# Minibinder variants against a DUF465 domain-containing protein

The target is a DUF465 domain-containing protein.

Target sequence: MDTTSPSDIALKLAELRQQHRALDERIAQLAANAGDELEAKRLKRRKLQLKDCIARLESLLIPDEPA

Starting binder sequence: SEELKSILRQMKELAETVWPKKIKAAKSLEEALKAADRILDKGDKAAYRFMKAVKEAPADDKGEDANLILQGLEAHESMLDRRRSIKDALKASQ

Computed backbone of the complex, before any changes:
């Protein structure tokens, strides 16, 4: 069972944050080398998707409501 | 959530069933790239819907949602990686 505990989510978050930073480098490489514009557009979309997924996973680690 | 599961099934079908079938049918690297982009147009739309559902999902099913999110990211990334490989092969052949 690939059950996701808080410590597993935190580990995956670290990996996803690294991937998010790596996407900036890959997008810049494509621009600098006259690279594939369609790939660059898709990677920019991927970066936004990754940001949203990271935010969602972060919310799963933090209690939502002090009451 | 059921919506996340439904969209994930679509993304996996594209990556695991549609992609091999269409790429094997391509007669050249150029045609393979065109087929990959047609599949990815659908995959990109599914990923957008997935992201919207992720942002709207209630927080009370934390373990299942985290797993679904990770699977969706993987399925979409695998197709992006395969497209890159086709493009690299095409450039090497030129």
């Amino acid at each position: 069972m690939d059950t996701t505990s808080p410590s597993d989510i935190a580990l995956k978050l670290a990996e996803l944050r690294q991937q998010h930073r790596a996407l900036d480098e890959r997008i810049a490489q494509l621009a600098a080398n006259a690279g594939d514009e369609l790939e660059a557009k898709r990677l920019k979309r991927r970066k936004l998707q990754l940001k949203d997924c990271i935010a969602r996973l972060e919310s799963l680690l933090i209690p939502d409501e002090p009451a | 959530s059921e919506e996340l599961k439904s969209i994930l099934r679509q993304m996996k079908e594209l990556a695991e069933t549609v992609w091999p079938k269409k790429i094997k049918a391509a007669k050249s690297l150029e045609e393979a790239l065109k087929a990959a982009d047609r599949i990815l147009d659908k995959g990109d739309k599914a990923a957008y819907r997935f992201m919207k559902a992720v942002k709207e999902a209630p927080a009370d099913d934390k373990g299942e949602d985290a797993n679904l999110i990770l699977q969706g990211l993987e399925a979409h990334e695998s197709m992006l990686d395969r497209r890159r490989s086709i493009k690299d092969a095409l450039k090497a052949s030129q």

All structures and binding outcomes here are computational predictions, and none has been measured.

## Helix 3 and its approach from helix 2

Round 1 makes L73Y in the starting design, our first incumbent. Leu73, on binder helix 3, lies against the target's Leu16, Gln49, Leu50 and Cys53, with a backbone hydrogen bond to Arg46. For predicted binding, the mutation is detrimental. The tyrosine reaches target Gln19 and hydrogen-bonds to it, but leaves Gln49 and Cys53. The ring is probably too long to sit where leucine does.

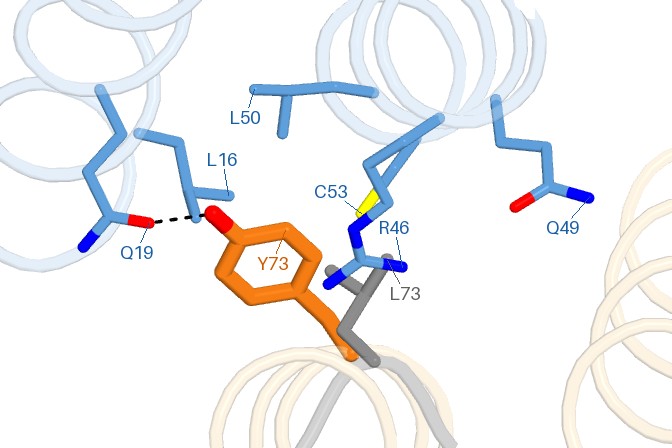
L73Y, with the old side chain gray, the new one orange, and target Leu16, Gln19, Arg46, Gln49, Leu50 and Cys53 blue. Only one of the repeated predictions is pictured each time, with dashes for its possible hydrogen bonds; the text counts only contacts that most of the models share.

Round 2 tries P58E/L73Q, changing that same leucine along with Pro58, a loop residue sharing a backbone hydrogen bond with target Arg56. Modelled binding falls far below the incumbent's, and the binder cannot be placed reliably. A polar amide among the target's leucines could be costly, as could a more flexible loop, but the two effects are confounded.

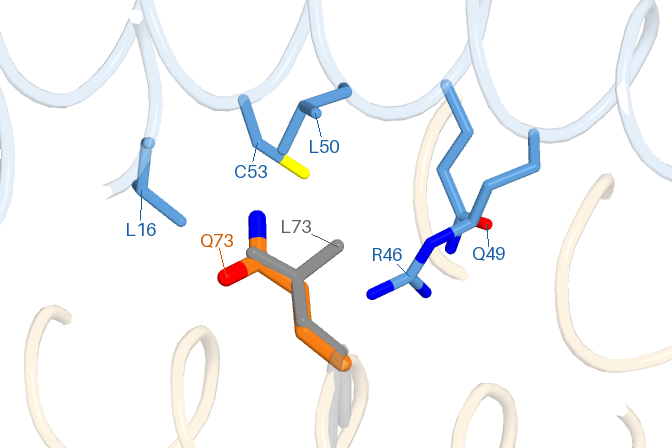
L73Q laid onto the incumbent's pose, near target Leu16, Leu50 and Cys53.

Round 3 is F50Y/K62F. Phe50 on binder helix 2 grazes target Gln49, while Lys62 on helix 3 rests against target Leu60. The pair appears to impair predicted binding. Phe62 spreads over the target's Arg56, Leu57 and Leu60, but Tyr50 finds no lasting partner, and binder Leu73 loses target Leu50. Packing gained at one spot may come at the expense of another.

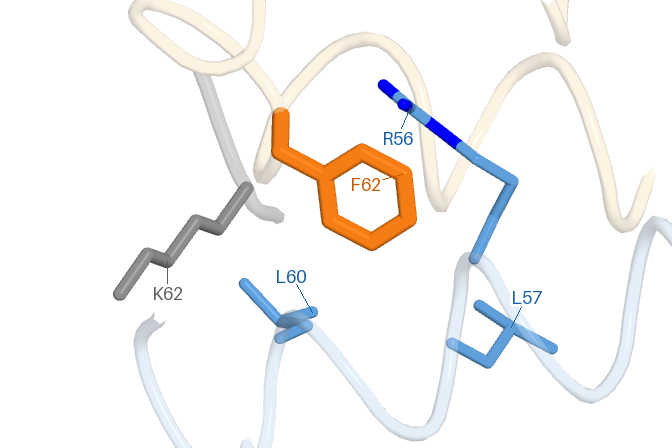
K62F beside target Arg56, Leu57 and Leu60.

Round 4 alters the binder by L40P/A59L. Leu40 on helix 2 leans on target Arg42, and Ala59 in the loop just brushes target Arg56. The computed grip loosens drastically, leaving no trustworthy pose. Proline inside a helix is the natural suspect, since it lacks the backbone NH for a helical hydrogen bond, though it is not tested alone.

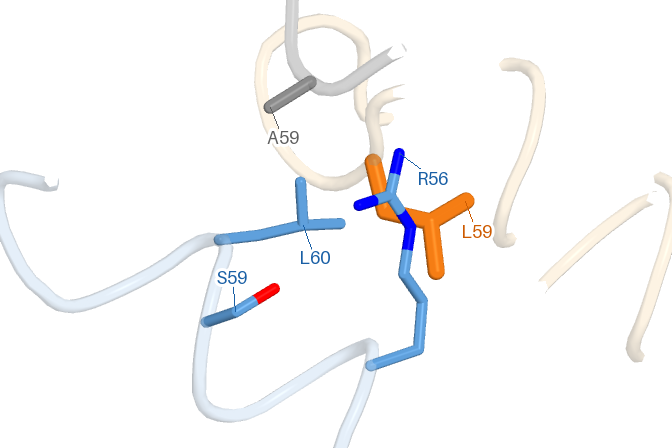
A59L superposed on the incumbent's pose, near target Arg56, Ser59 and Leu60.

Round 5, K62I/R84E, changes both ends of helix 3. Lys62 contacts target Leu60, and Arg84 forms a salt bridge with target Glu39 while sitting near the like-charged target Arg26. The combination is predicted to be detrimental. Ile62 keeps the Leu60 contact, and Glu84 reverses the electrostatics, pairing with Arg26 but facing Glu39. With one attraction traded for another, the contacts do not readily explain the loss.

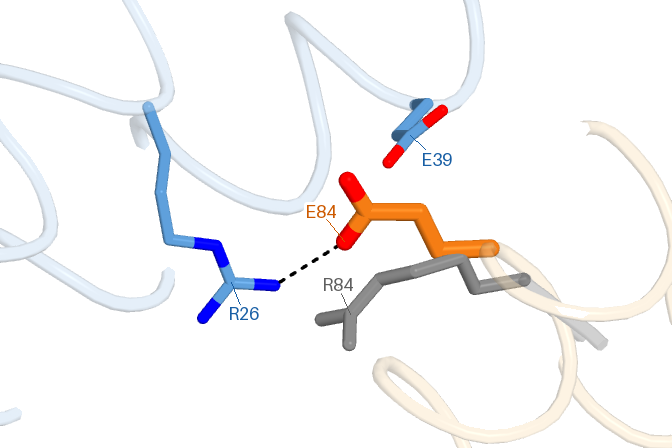
R84E with target Arg26 and Glu39.

Round 6 puts A57Y in the loop, where Ala57 shares a backbone hydrogen bond with target Arg56. Modelled binding moves neither up nor down appreciably, so the incumbent stays. The bond survives, and binder Val54 adds another to the same arginine. Presumably this position works through its main chain, leaving the side chain some freedom.

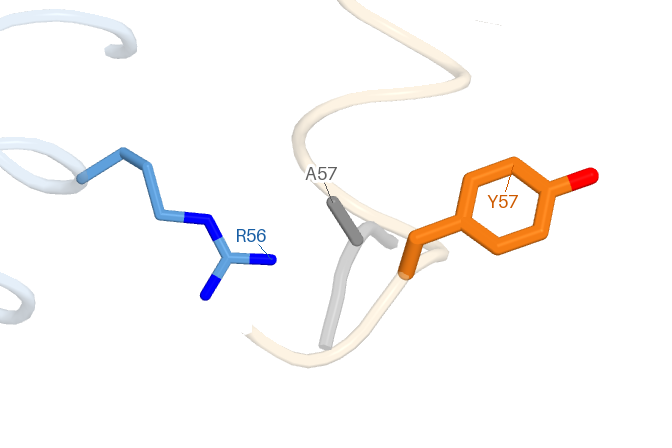
A57Y next to target Arg56.

Round 7 makes R84P alone, replacing the arginine that pairs with target Glu39. In the prediction, this impairs binding. Proline hardly reaches Glu39 and may also distort helix 3. Both replacements at position 84 forfeit that salt bridge, which suggests it is worth having despite the nearby target Arg26.

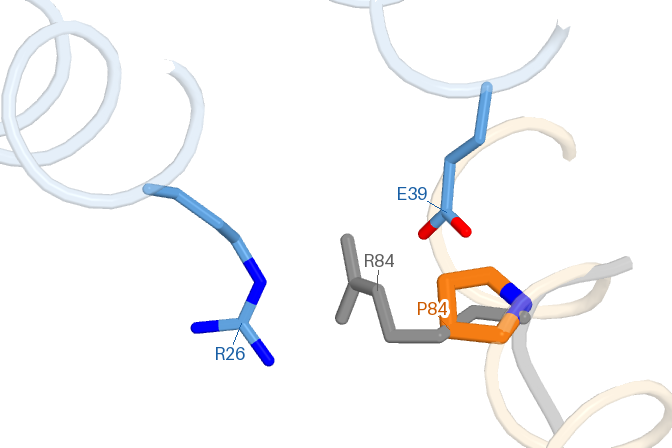
R84P with target Arg26 and Glu39.

Round 8 introduces A47H on helix 2, where alanine only skims target Gln49. The expected grip stays much as it was, and the mutation is not kept. Histidine both packs against Gln49 and hydrogen-bonds to it, but that may merely repay the cost of taking polar groups out of water.

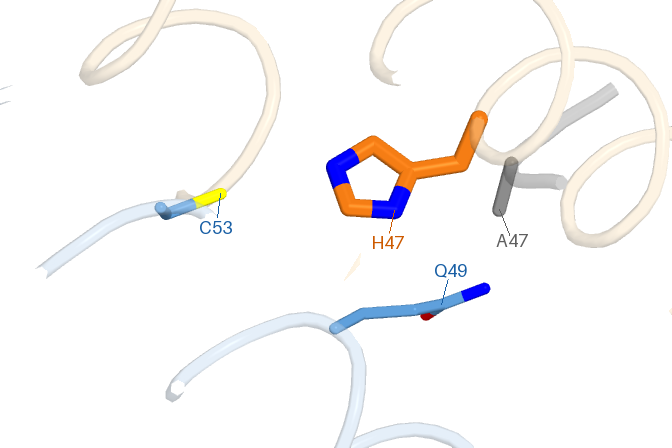
A47H near target Gln49 and Cys53.

## Along the binding face of helix 3

Round 9 combines A66L/K87Y. Binder Ala66 touches target Ile9, and Lys87 forms a salt bridge with target Asp36. For predicted binding the pair is beneficial, and this variant becomes the incumbent. Leu66 reaches the target's Lys12 and Leu57, Tyr87 lies against Asp36, and binder Arg84 now also packs against target Glu39. Fuller packing at both ends of the helix is a plausible reason, although neither mutation can be credited alone.

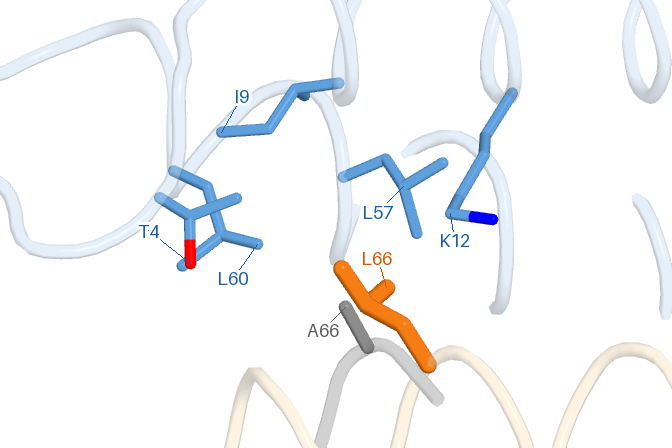
A66L among target Thr4, Ile9, Lys12, Leu57 and Leu60.

Round 10 repeats L73Y in this background, where Leu73 nestles against the target's Arg46, Leu50 and Cys53. Modelled binding moves downward relative to the incumbent. Tyrosine again hydrogen-bonds to target Gln19 and abandons Cys53, this time losing the backbone bond to Arg46 too. Contacts gained along helix 2 do not compensate. The same result in two backgrounds argues that this site prefers leucine's shape.

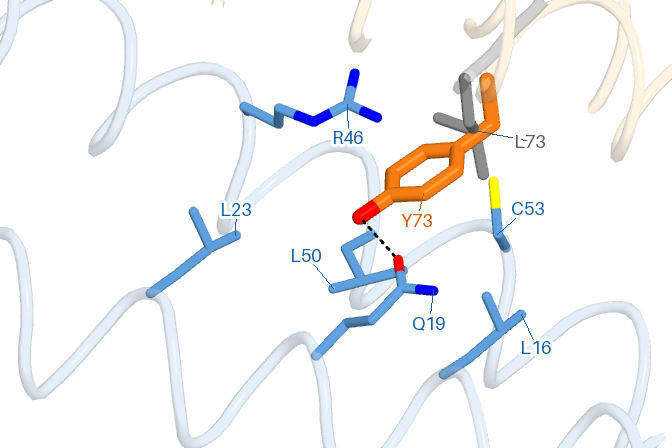
L73Y among target Leu16, Gln19, Leu23, Arg46, Leu50 and Cys53.

Round 11 makes D65L, replacing an aspartate early in helix 3 that forms a salt bridge with target Arg56. The mutation appears to improve computed binding and is carried forward. Leu65 packs against target Leu60, while Arg56 gains packing from binder Val54 and a backbone hydrogen bond with Lys55. Farther off, binder Asp44 regains its salt bridge to target Arg45. Covering an exposed leucine is probably worth more here than the old ion pair, especially as Arg56 has other partners.

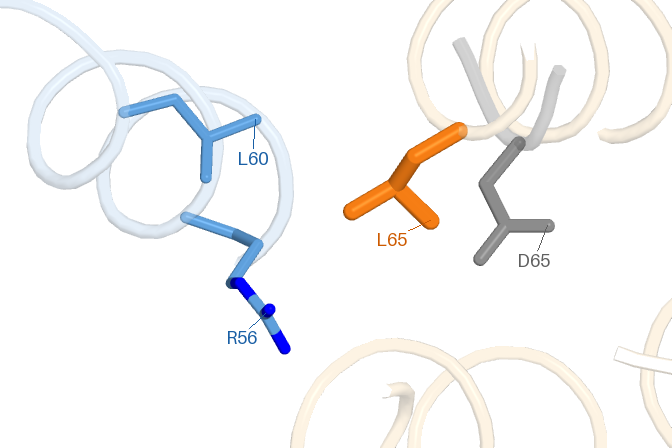
D65L beside target Arg56 and Leu60.

Round 12 alters the new incumbent by Y48E/L80H. Tyr48 on helix 2 has only glancing contact with target Gln49, whereas Leu80 on helix 3 lies across the target's Arg42 and Arg46. The predicted grip loosens. The pose shifts, with His80 retaining only Arg46 and Glu48 making no consistent contact. Binder Leu40 and Asp44 stop packing against Arg42, and Asp41 loses its salt bridge to it. That disruption likely outweighs the contacts gained elsewhere, whichever mutation causes it.

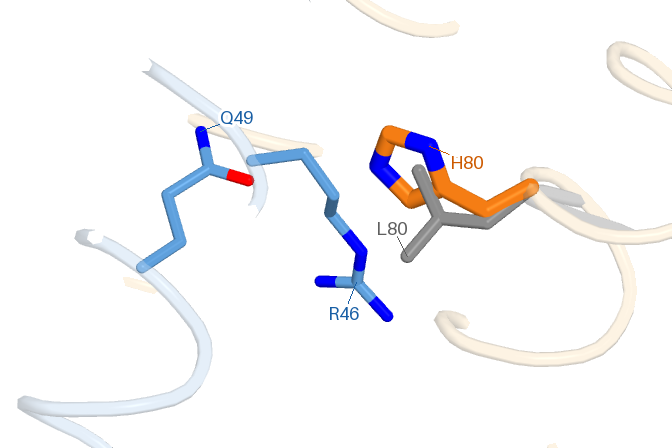
L80H near target Arg46 and Gln49, with the old binder laid onto the new pose.

Round 13 is L66A/L70F. Leu66 contacts the target's Ile9, Lys12 and Leu57, and Leu70, one turn along, contacts its Lys12 and Leu16. The pair is about neutral for predicted binding and is not adopted. Ala66 keeps only Ile9, while Phe70 covers Lys12 and Leu57. The larger residue may make up for the smaller, or Leu66 may simply contribute little.

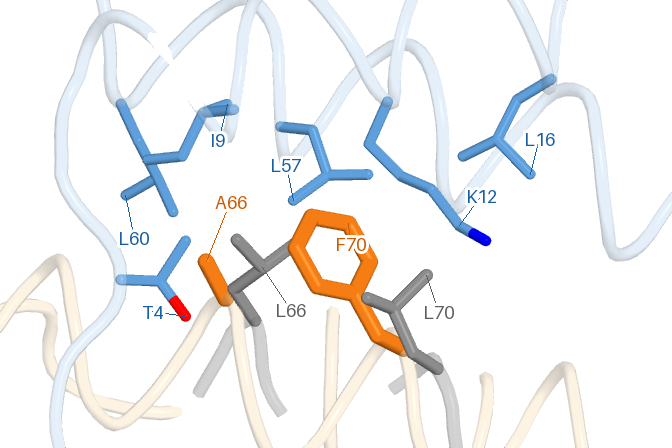
L66A/L70F with target Ile9, Lys12, Leu16 and Leu57.

## Helix 2 and the interface edges

Round 14 makes D44K on helix 2, where Asp44 forms salt bridges with the target's Arg42 and Arg45. Modelled binding drops steeply, and no dependable pose emerges. There are no new contacts to inspect, but the likely cause is simple: a positive side chain now faces arginines that previously had an acidic partner.

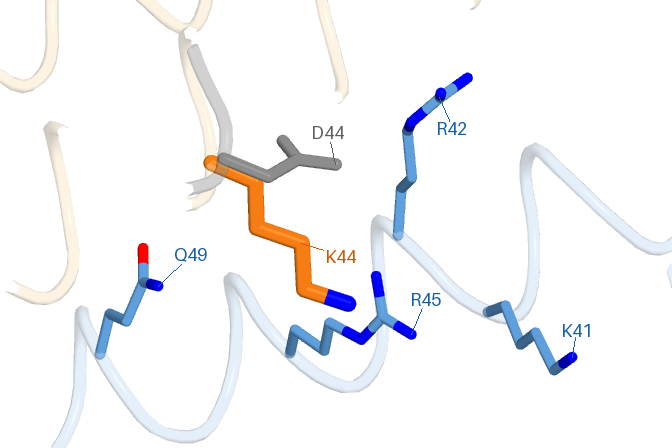
D44K overlaid on the incumbent's pose, near target Lys41, Arg42, Arg45 and Gln49.

Round 15 tries L40Y/A57E, at the leucine resting on target Arg42 and the loop alanine whose backbone bonds to target Arg56. The pair is predicted to impair binding severely. Both new residues keep those contacts, yet binder Asp44 lets go of Arg42 and Lys55 loses its bond to Arg56. A new salt bridge from binder Asp81 to target Arg26 does not rescue it. Tyrosine may crowd Arg42 away from Asp44, though the glutamate could share the blame.

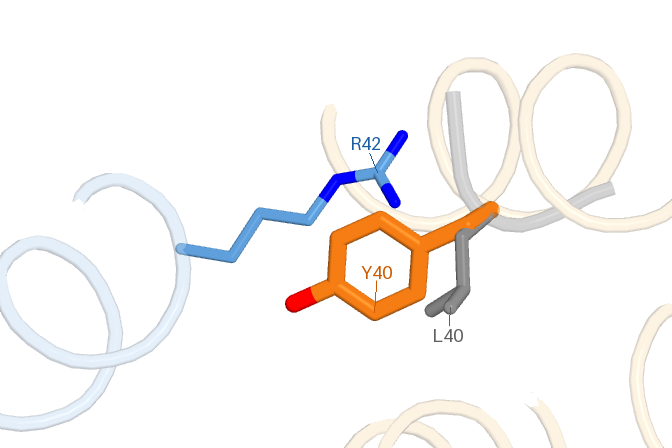
L40Y against target Arg42.

Round 16 changes helix 2 by Y48V/V54Y. Tyr48 lightly touches target Gln49, and Val54 meets target Arg56 through both packing and a backbone hydrogen bond. The computed grip is greatly loosened. Val48 has no stable contact. Tyr54 trades its packing on Arg56 for target Cys53 and hydrogen-bonds to the Gln49 backbone. Binder Lys55 loses its bond to Arg56, and binder Arg84 its salt bridge to target Glu39, so the bulky ring may be unsettling the wider fit, although it is not tested separately.

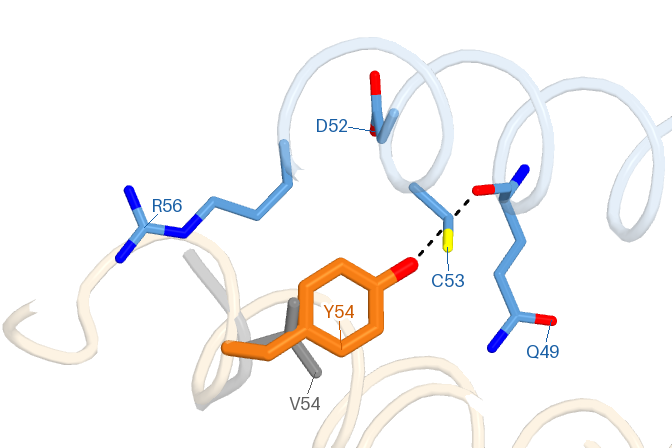
V54Y among target Gln49, Asp52, Cys53 and Arg56.

Round 17 makes G63E/Y87K at opposite ends of helix 3, where Gly63 scarcely meets target Thr4 and Tyr87 lies on target Asp36. For predicted binding, this is detrimental. Glu63 only grazes target Thr3, and Lys87 restores the Asp36 salt bridge, but binder Arg84 stops packing against the target's Arg26 and Glu39. Together with round 9, this hints that Tyr87 helps seat Arg84, though neither round isolates it.

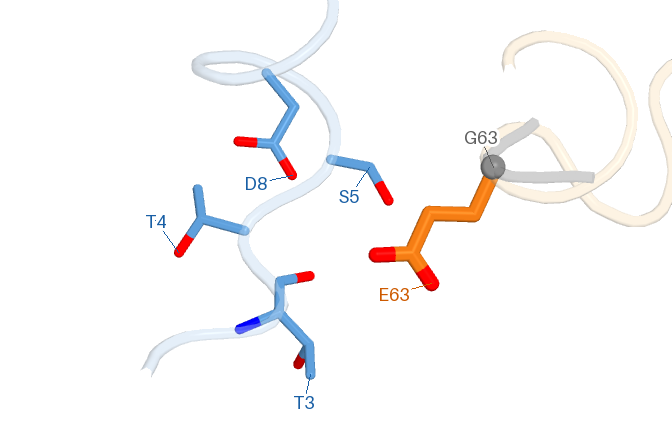
G63E near target Thr3, Thr4, Ser5 and Asp8.

## What the target wants from a binder

The best design in the series is the incumbent from round 11. It carries D65L/A66L/K87Y and is predicted to bind far better than the start, with a confidently modelled interface.

Final binder sequence: SEELKSILRQMKELAETVWPKKIKAAKSLEEALKAADRILDKGDKAAYRFMKAVKEAPADDKGELLNLILQGLEAHESMLDRRRSIYDALKASQ

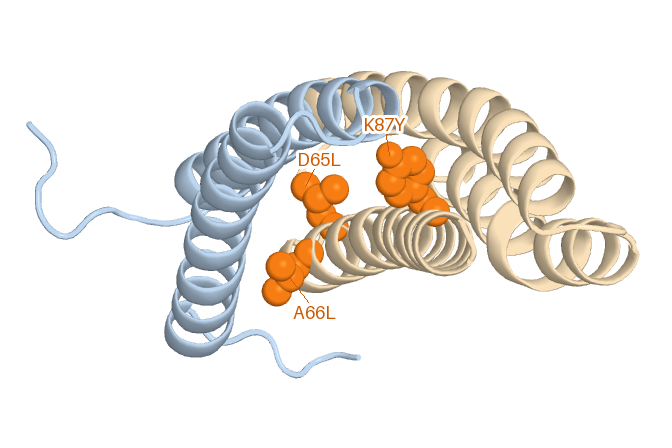
The whole final complex, with the target pale blue, the binder pale orange and the side chains of D65L/A66L/K87Y as orange spheres.

The predictions favor a nonpolar stripe on binder helix 3, made of Leu65, Leu66, Ile69, Leu70 and Leu73, over the target's Ile9, Leu16, Leu50, Cys53, Leu57 and Leu60. Leucine is preferred to tyrosine at 73 and to aspartate at 65, while 66 and 70 tolerate a joint redistribution of bulk.

They also favor keeping target Arg42 surrounded, with binder Asp37, Asp41 and Asp44 supplying negative charge and Leu40 and Leu80 supplying packing. Toward the end of helix 3, the preferred design has Arg84 paired with target Glu39 and Tyr87 against target Asp36. Around the loop, it keeps a compact Val54 and holds target Arg56 through backbone bonds from binder residues 54, 55 and 57.

The predictions argue against a positive charge at binder position 44, proline in the contacting helices and, less certainly because the mutations come in pairs, tyrosine at 40 or 54 and polar residues at 73 or 80. An added hydrogen bond is no guarantee of better predicted binding, particularly when it costs existing packing.